Mutational analysis of a nanobody against an addiction module antidote protein

The target was an addiction module antidote protein from Nitrobacteraceae.

Target sequence: MTKIKQHDAAEYLDSPETIAAYITKALESGDPSLIAMAIGVAARAKGIGEVAEKVGLSRENLYLSLGGEAKPEFSTILKVLQAVEIGLIARPAQNQAASKGEADGLVETVDLLRPHIDSR

Starting nanobody, numbered sequentially along the chain: QVQLQESGGGLVQAGGSLRLSCAAAGRTPTFLYMGWFRQAPGKEREFVGTMELIMGSTYYADSVKGRFIISRDNAKNTVYLQMNSLKPEDTAVYYCAALGLSDLEGLTYRYWGQGTQVTVSS

Folding the sequences together gives this model.
Amino acid sequence: MTKIKQHDAAEYLDSPETIAAYITKALESGDPSLIAMAIGVAARAKGIGEVAEKVGLSRENLYLSLGGEAKPEFSTILKVLQAVEIGLIARPAQNQAASKGEADGLVETVDLLRPHIDSR
Amino acid sequence: QVQLQESGGGLVQAGGSLRLSCAAAGRTPTFLYMGWFRQAPGKEREFVGTMELIMGSTYYADSVKGRFIISRDNAKNTVYLQMNSLKPEDTAVYYCAALGLSDLEGLTYRYWGQGTQVTVSS
């Protein structure tokens, strides 16, 4: 193996806000393996030993659970998130894509002989 | 296991450009960093640049900063190295390398490609 000094992502996760932004970026990918990995990086930033203790896993097993190859129980994910002080909030998925058409969608039920709106 | 495969190497005139690609094939672990190293004849392998794959942050050796750009497409586990303003000193075998979460301590690259030759003539 070749060892090269580089920036460790965990070194830059120094606040709840930066941790939340990091995990949010991973969530946007929709890839469960990347999401688990991001949570693992956050756990490392918080202190992997402290997080492992709170979750009831060894340090090694926590890394294995979050490394992207395992399928961790959702209860494990929730415990890790709590340990790194991240809460979950549900919001609607991308159902707002049609909101622009509000001004234009009127053509469908209104008189097609009348101009609806001049769009730019 | 996992196979990293570089492509895009070749012969180019000084001042020219090349784009290297690195793709993972087979059963691919999840990577956190994917990057590039190079080795010129008679020299030790040296770091060129890398990308952290969650945020997309990139890091470069001073010798290539401003000339080389690492990017990825939307496809998972594929990265590129755009090499501009190439100099004879950039002549080397270029290797793709990657690491995962368990490798993060020490930032030690575990997975390596076979290498692709880049030759820059004056």

All structures and binding effects were predicted rather than measured, and experiments might show otherwise.

Glu105Asp and Leu107Gly, made together in the binder's CDR3, were expected to raise affinity. Asp105 kept the salt bridge to target Arg59, formed another to Arg44, and packed and hydrogen-bonded with Tyr63. Leu107 had rested against target His7 and Asp8, whereas glycine only grazed Ile4 and Gln6. This design became the reference, the best so far and the basis for further mutation.

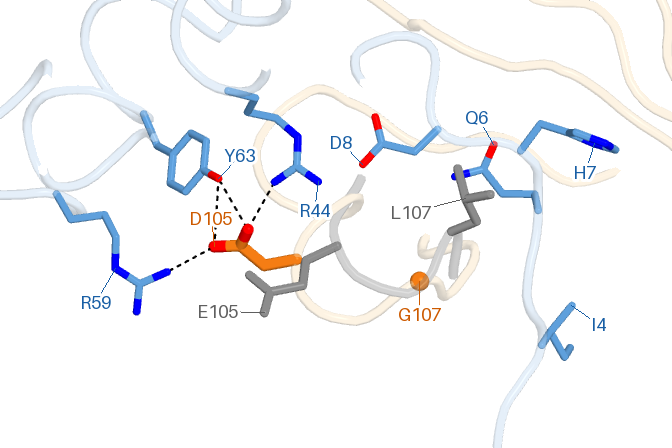
Glu105Asp and Leu107Gly near target His7, Asp8, Arg44, Arg59 and Tyr63, with old side chains gray, new ones orange and target residues blue. The close-ups each come from a single predicted structure, whose polar contacts are dashed; the discussion ignores those that don't recur across predictions.

The Asp105Glu reversion was predicted to bind more tightly than the reference. Glutamate retained target Arg59 and Tyr63 but lost the Arg44 salt bridge, so the contacts did not explain the gain. This new reference differed from the start only by Leu107Gly, which showed that mutation to be favorable alone, perhaps because glycine freed the loop.

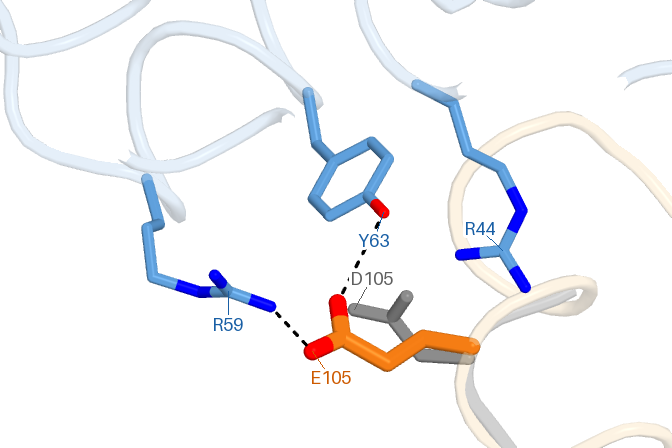
Asp105Glu beside target Arg44, Arg59 and Tyr63.

In the prediction, Gly106Thr in CDR3 made binding about the same. Neither residue touched the target consistently, which probably explained the tolerance, although binder Tyr59 lost its contact with target Tyr12. Gly106 was kept.

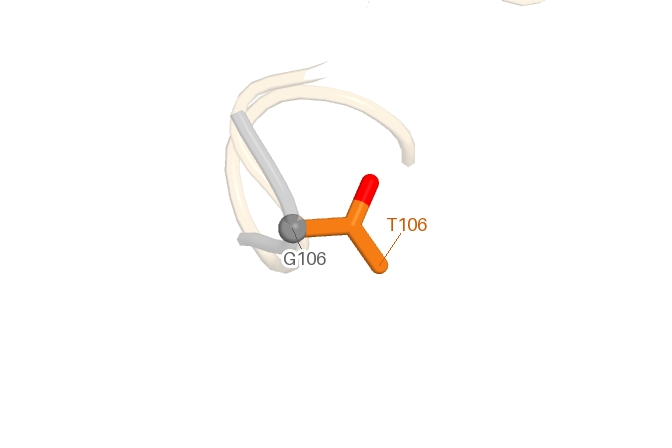
Gly106Thr, with no target residue near enough to be drawn.

When introduced into CDR1, Leu32Tyr severely impaired predicted binding. Leucine had lain against the hydrophobic target residues Met37 and Val41. A larger ring bearing a hydroxyl may have fitted that patch poorly, but the complex could not be modelled reliably enough to tell. The mutation was discarded.

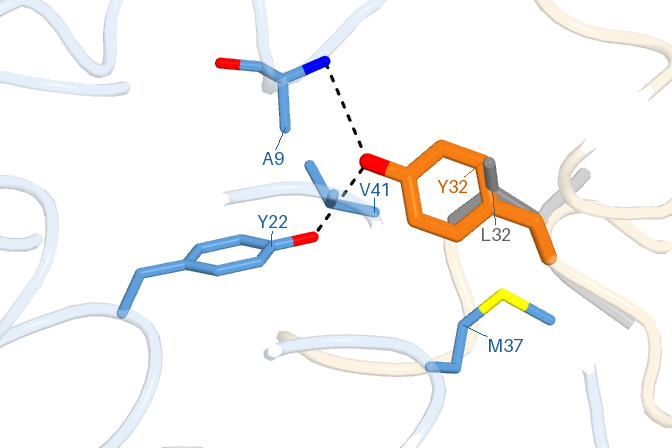
Leu32Tyr with target Ala9, Tyr22, Met37 and Val41.

The computed affinity of a design combining Tyr33Leu in CDR1 with Thr108Ile in CDR3 sank below that of the reference. Leu33 still touched target His7 but could not make tyrosine's hydrogen bonds to the backbone of His7 and Ala9. Ile108 settled against target Met1, which threonine had only brushed. The lost hydrogen bonds were a plausible cause, although the mutations were not separated. Neither was retained.

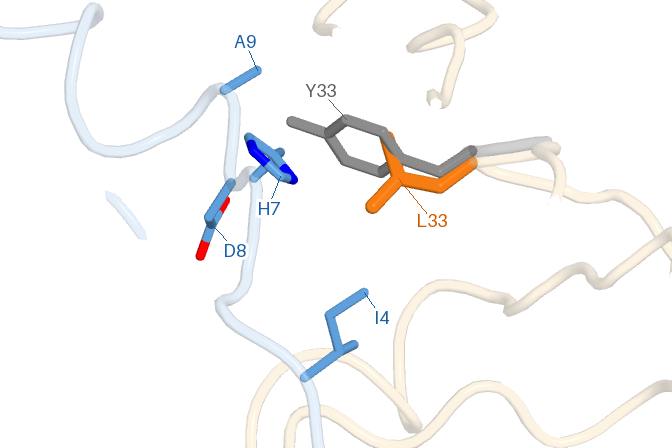
Tyr33Leu next to target Ile4, His7, Asp8 and Ala9.

With Thr30Pro in CDR1 and Leu53Ala in CDR2, the target was predicted to be engaged better than by the reference. Proline preserved packing against target Ser33, Met37 and Gly68 while giving up hydrogen bonds to Gly68 and Glu69. Leu53 had lacked a stable contact, and alanine only skimmed target Leu34. Binder Leu32 and Leu101 also lost contact with target Met37. The contacts thus offered little explanation, though proline may have stiffened CDR1 in a useful shape. Both mutations were carried forward.

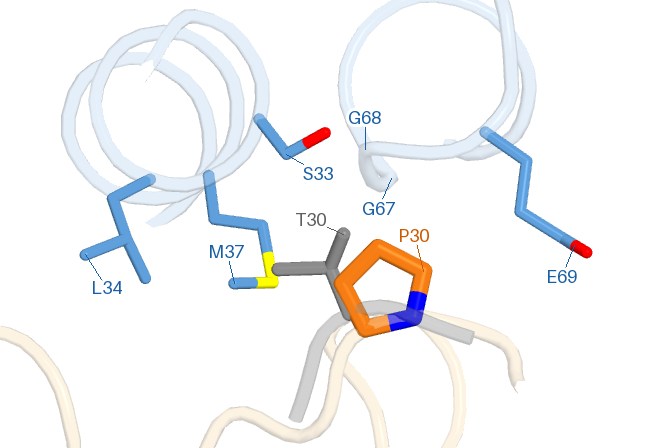
Thr30Pro among target Ser33, Met37, Gly68 and Glu69.

Tyr33Ser in CDR1 together with Ile54Trp in CDR2 was expected to lower affinity sharply. Tyr33 had contacted target His7 and hydrogen-bonded to the Ala9 backbone, while Ile54 had nestled among target Tyr22, Lys25, Ala26 and Ala38. No dependable binding arrangement emerged for this design. Serine may have been too short, tryptophan too bulky, or both. The reference stood.

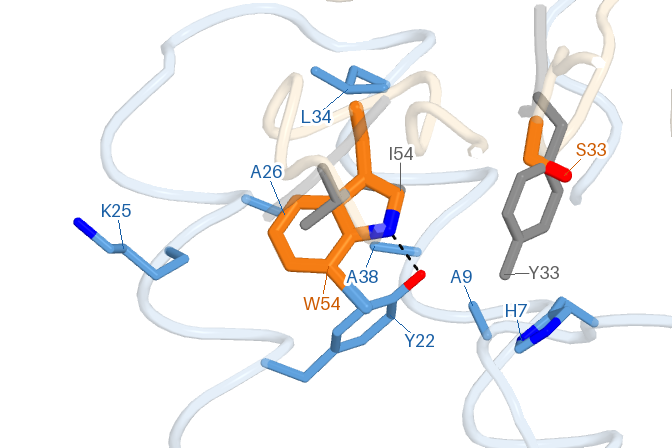
Tyr33Ser and Ile54Trp with target His7, Ala9, Tyr22, Lys25, Ala26 and Ala38.

Leu32Tyr, tried again on the updated reference, was predicted to bind more weakly. Leucine here touched only target Val41, whereas tyrosine also reached Met37 and hydrogen-bonded to Tyr22. Elsewhere, binder Leu99 and Leu104 lost target Gln6 and Asp8, respectively, although binder Trp112 gained target Thr2. Accommodating the ring may therefore have disturbed CDR3. Leu32 was again kept.

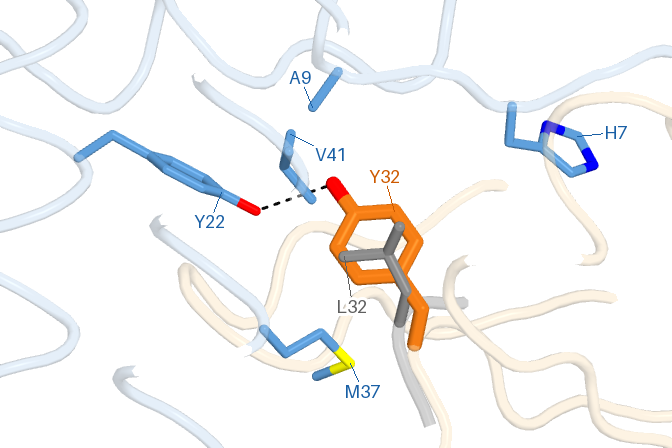
Leu32Tyr near target His7, Ala9, Tyr22, Met37 and Val41.

According to the prediction, Glu105Tyr in CDR3 made binding weaker. In this reference, glutamate formed salt bridges with target Arg44 and Arg59 and a hydrogen bond with Tyr63. Tyrosine made only glancing contact with Arg44, suggesting that this basic patch needed a negatively charged partner. The mutation was dropped.

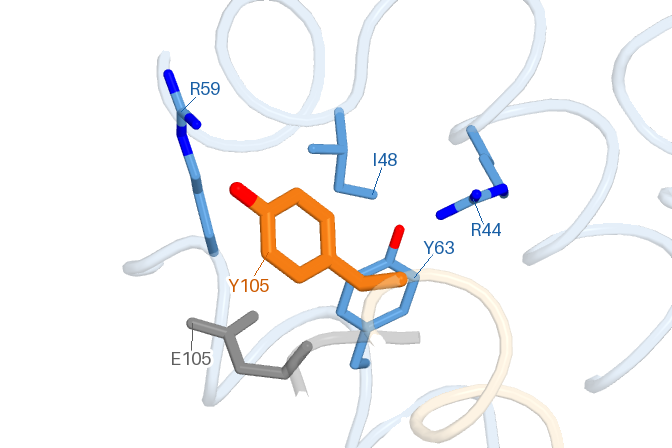
Glu105Tyr beside target Arg44, Ile48, Arg59 and Tyr63.

Introducing Pro29Gly into CDR1 improved modelled binding. Proline had packed against target Glu69, while glycine only brushed Ser33, Gly68 and Glu69. However, binder Arg27 now contacted target Glu69 and hydrogen-bonded to the Gly67 backbone, and binder Pro30 exchanged target Met37 and Gly68 for Leu34. Glycine's flexibility probably let the loop bring its arginine up to the acidic target residue. This design became the reference.

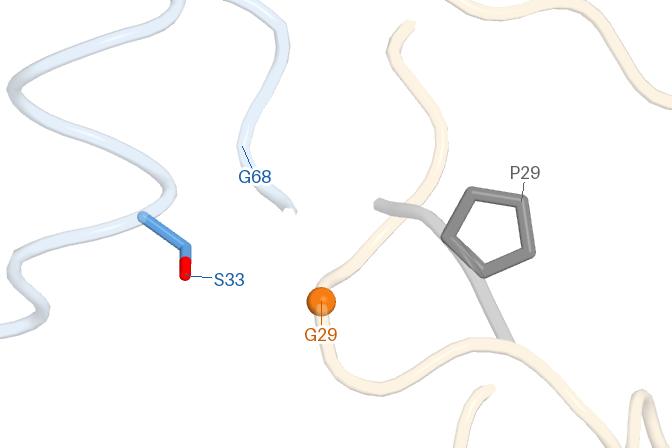
Pro29Gly near target Ser33 and Gly68, with the earlier binder superimposed on the new pose.

The predicted affinity of the CDR3 double mutant Leu101Ser and Leu104Asn fell below that of the reference. Leu101 had covered target Gly40, Val41, Tyr63, Leu66 and Gly67, and Leu104 had leaned on target Asp8 and Arg44. Serine instead touched target Met37 and hydrogen-bonded to Arg44, asparagine found no lasting partner, and binder Glu105 lost its salt bridge to target Arg44. The new polar contacts apparently could not replace the leucines' packing, and both mutations were rejected.

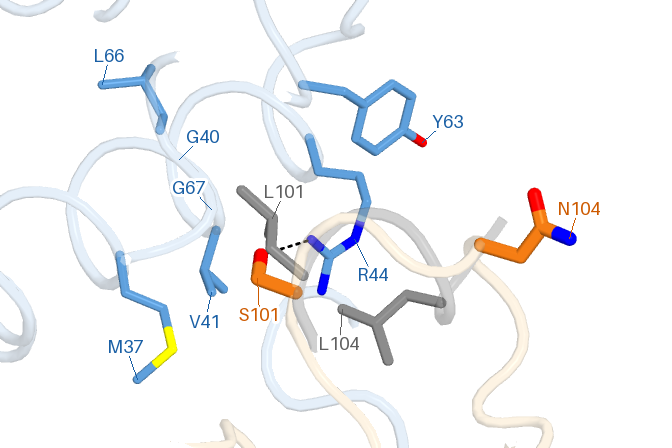
Leu101Ser and Leu104Asn with target Met37, Val41, Arg44, Tyr63 and Leu66.

With Glu105Tyr placed in the Gly29 reference, the target was predicted to be engaged less well. The salt bridge to target Arg44 and the hydrogen bond and packing with Tyr63 gave way to a marginal contact with Arg44. The repeated loss supported a preference for an acidic side chain, and Glu105 stayed.

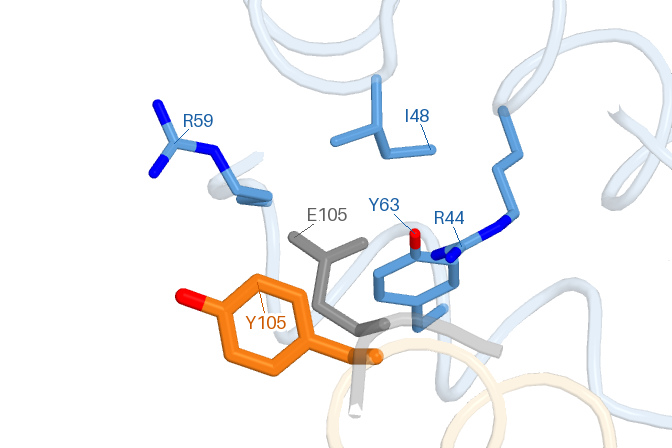
Glu105Tyr with target Arg44, Ile48, Arg59 and Tyr63.

Ser102Met in CDR3 was expected to leave affinity essentially intact. Methionine kept serine's contact with target Tyr63 and extended to Glu60. Laying a nonpolar side chain against a charged residue may have contributed little, and the reference was unchanged.

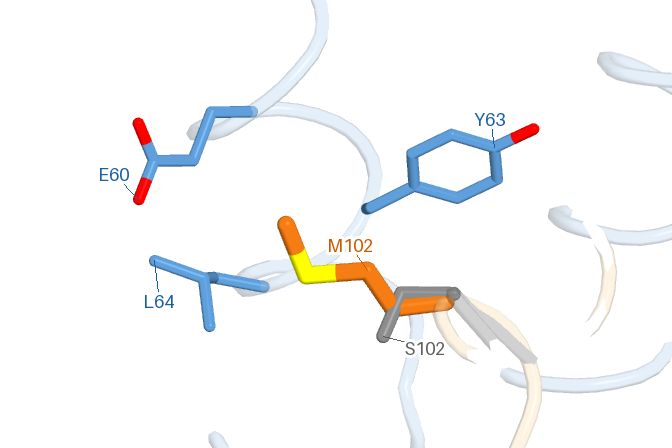
Ser102Met next to target Glu60, Tyr63 and Leu64.

A design carrying Leu101Ile and Leu104Tyr was predicted to bind more weakly than the reference. Ile101 held most of leucine's contacts, trading target Val41 for Met37, and Tyr104 added contacts with target Gln6 and His7, including a hydrogen bond to the His7 backbone. Binder Glu105, however, lost its salt bridge to target Arg44 and its packing against Tyr63. The altered shapes may have unsettled this neighbor, although neither mutation was tested alone. Both leucines were retained.

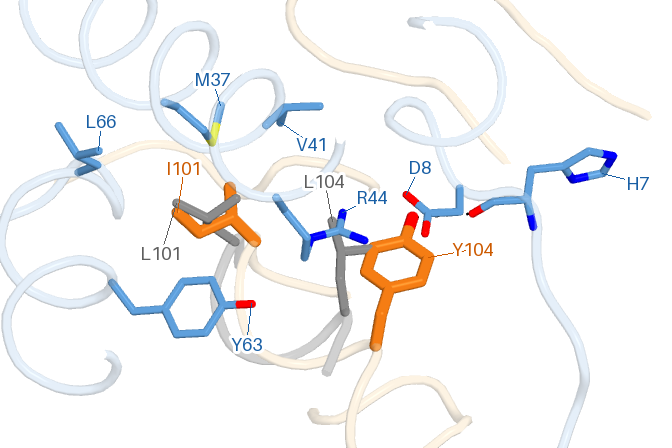
Leu101Ile and Leu104Tyr among target His7, Asp8, Met37, Val41, Arg44 and Tyr63.

In the prediction, Ile54Phe in CDR2 with Thr108Trp in CDR3 made binding much weaker. Phenylalanine occupied roughly the same site as isoleucine, losing target Lys25 and gaining Met37. Thr108 had no persistent contact, whereas tryptophan lay along target Met1, Thr2 and Lys3 and its backbone hydrogen-bonded to Gln6. Meanwhile, binder Glu52 lost target Ala9, and the backbone of binder Leu104 lost its hydrogen bond to target Arg44. Added bulk may have strained the fit, but the contacts did not account for so large a drop. The pair was discarded.

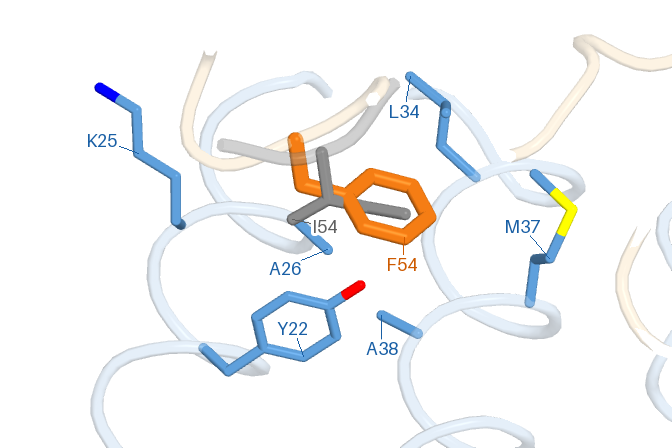
Ile54Phe with target Tyr22, Lys25, Ala26, Leu34, Met37 and Ala38.

The best design overall carried Pro29Gly, Thr30Pro, Leu53Ala and Leu107Gly. Its interface was modelled with confidence, and it was predicted to bind far better than the starting nanobody.

Final sequence: QVQLQESGGGLVQAGGSLRLSCAAAGRTGPFLYMGWFRQAPGKEREFVGTMEAIMGSTYYADSVKGRFIISRDNAKNTVYLQMNSLKPEDTAVYYCAALGLSDLEGGTYRYWGQGTQVTVSS

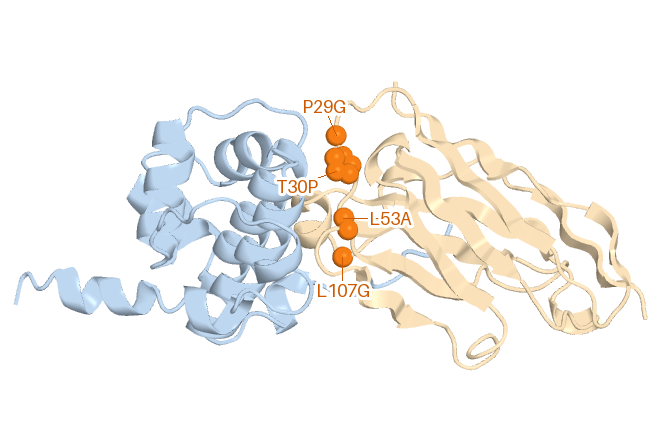
The final complex, with the target pale blue, the binder pale orange and side chains that differ from the start as orange spheres.

Overall, the predictions favored aliphatic binder residues at the core: Leu32 against target Met37 and Val41, Ile54 between target Tyr22 and Ala38, Leu101 over target Val41, Tyr63 and Leu66, and Leu104 beside target Asp8 and Arg44. They also favored binder Tyr33 for hydrogen bonding to the target backbone, an acidic residue at 105, preferably glutamate, facing target Arg44, Arg59 and Tyr63, and binder Arg27 within reach of target Glu69. The evidence for binder positions 33, 54, 101 and 104 came only from paired mutations. The retained gains came from glycine, proline or alanine in the surrounding loops, probably through loop shape. The changes to avoid were aromatic replacements at binder positions 32 and 105 and, less certainly, aromatics at 54 and 104, shorter residues at 33 and small polar residues at 101 and 104, even where they added contacts.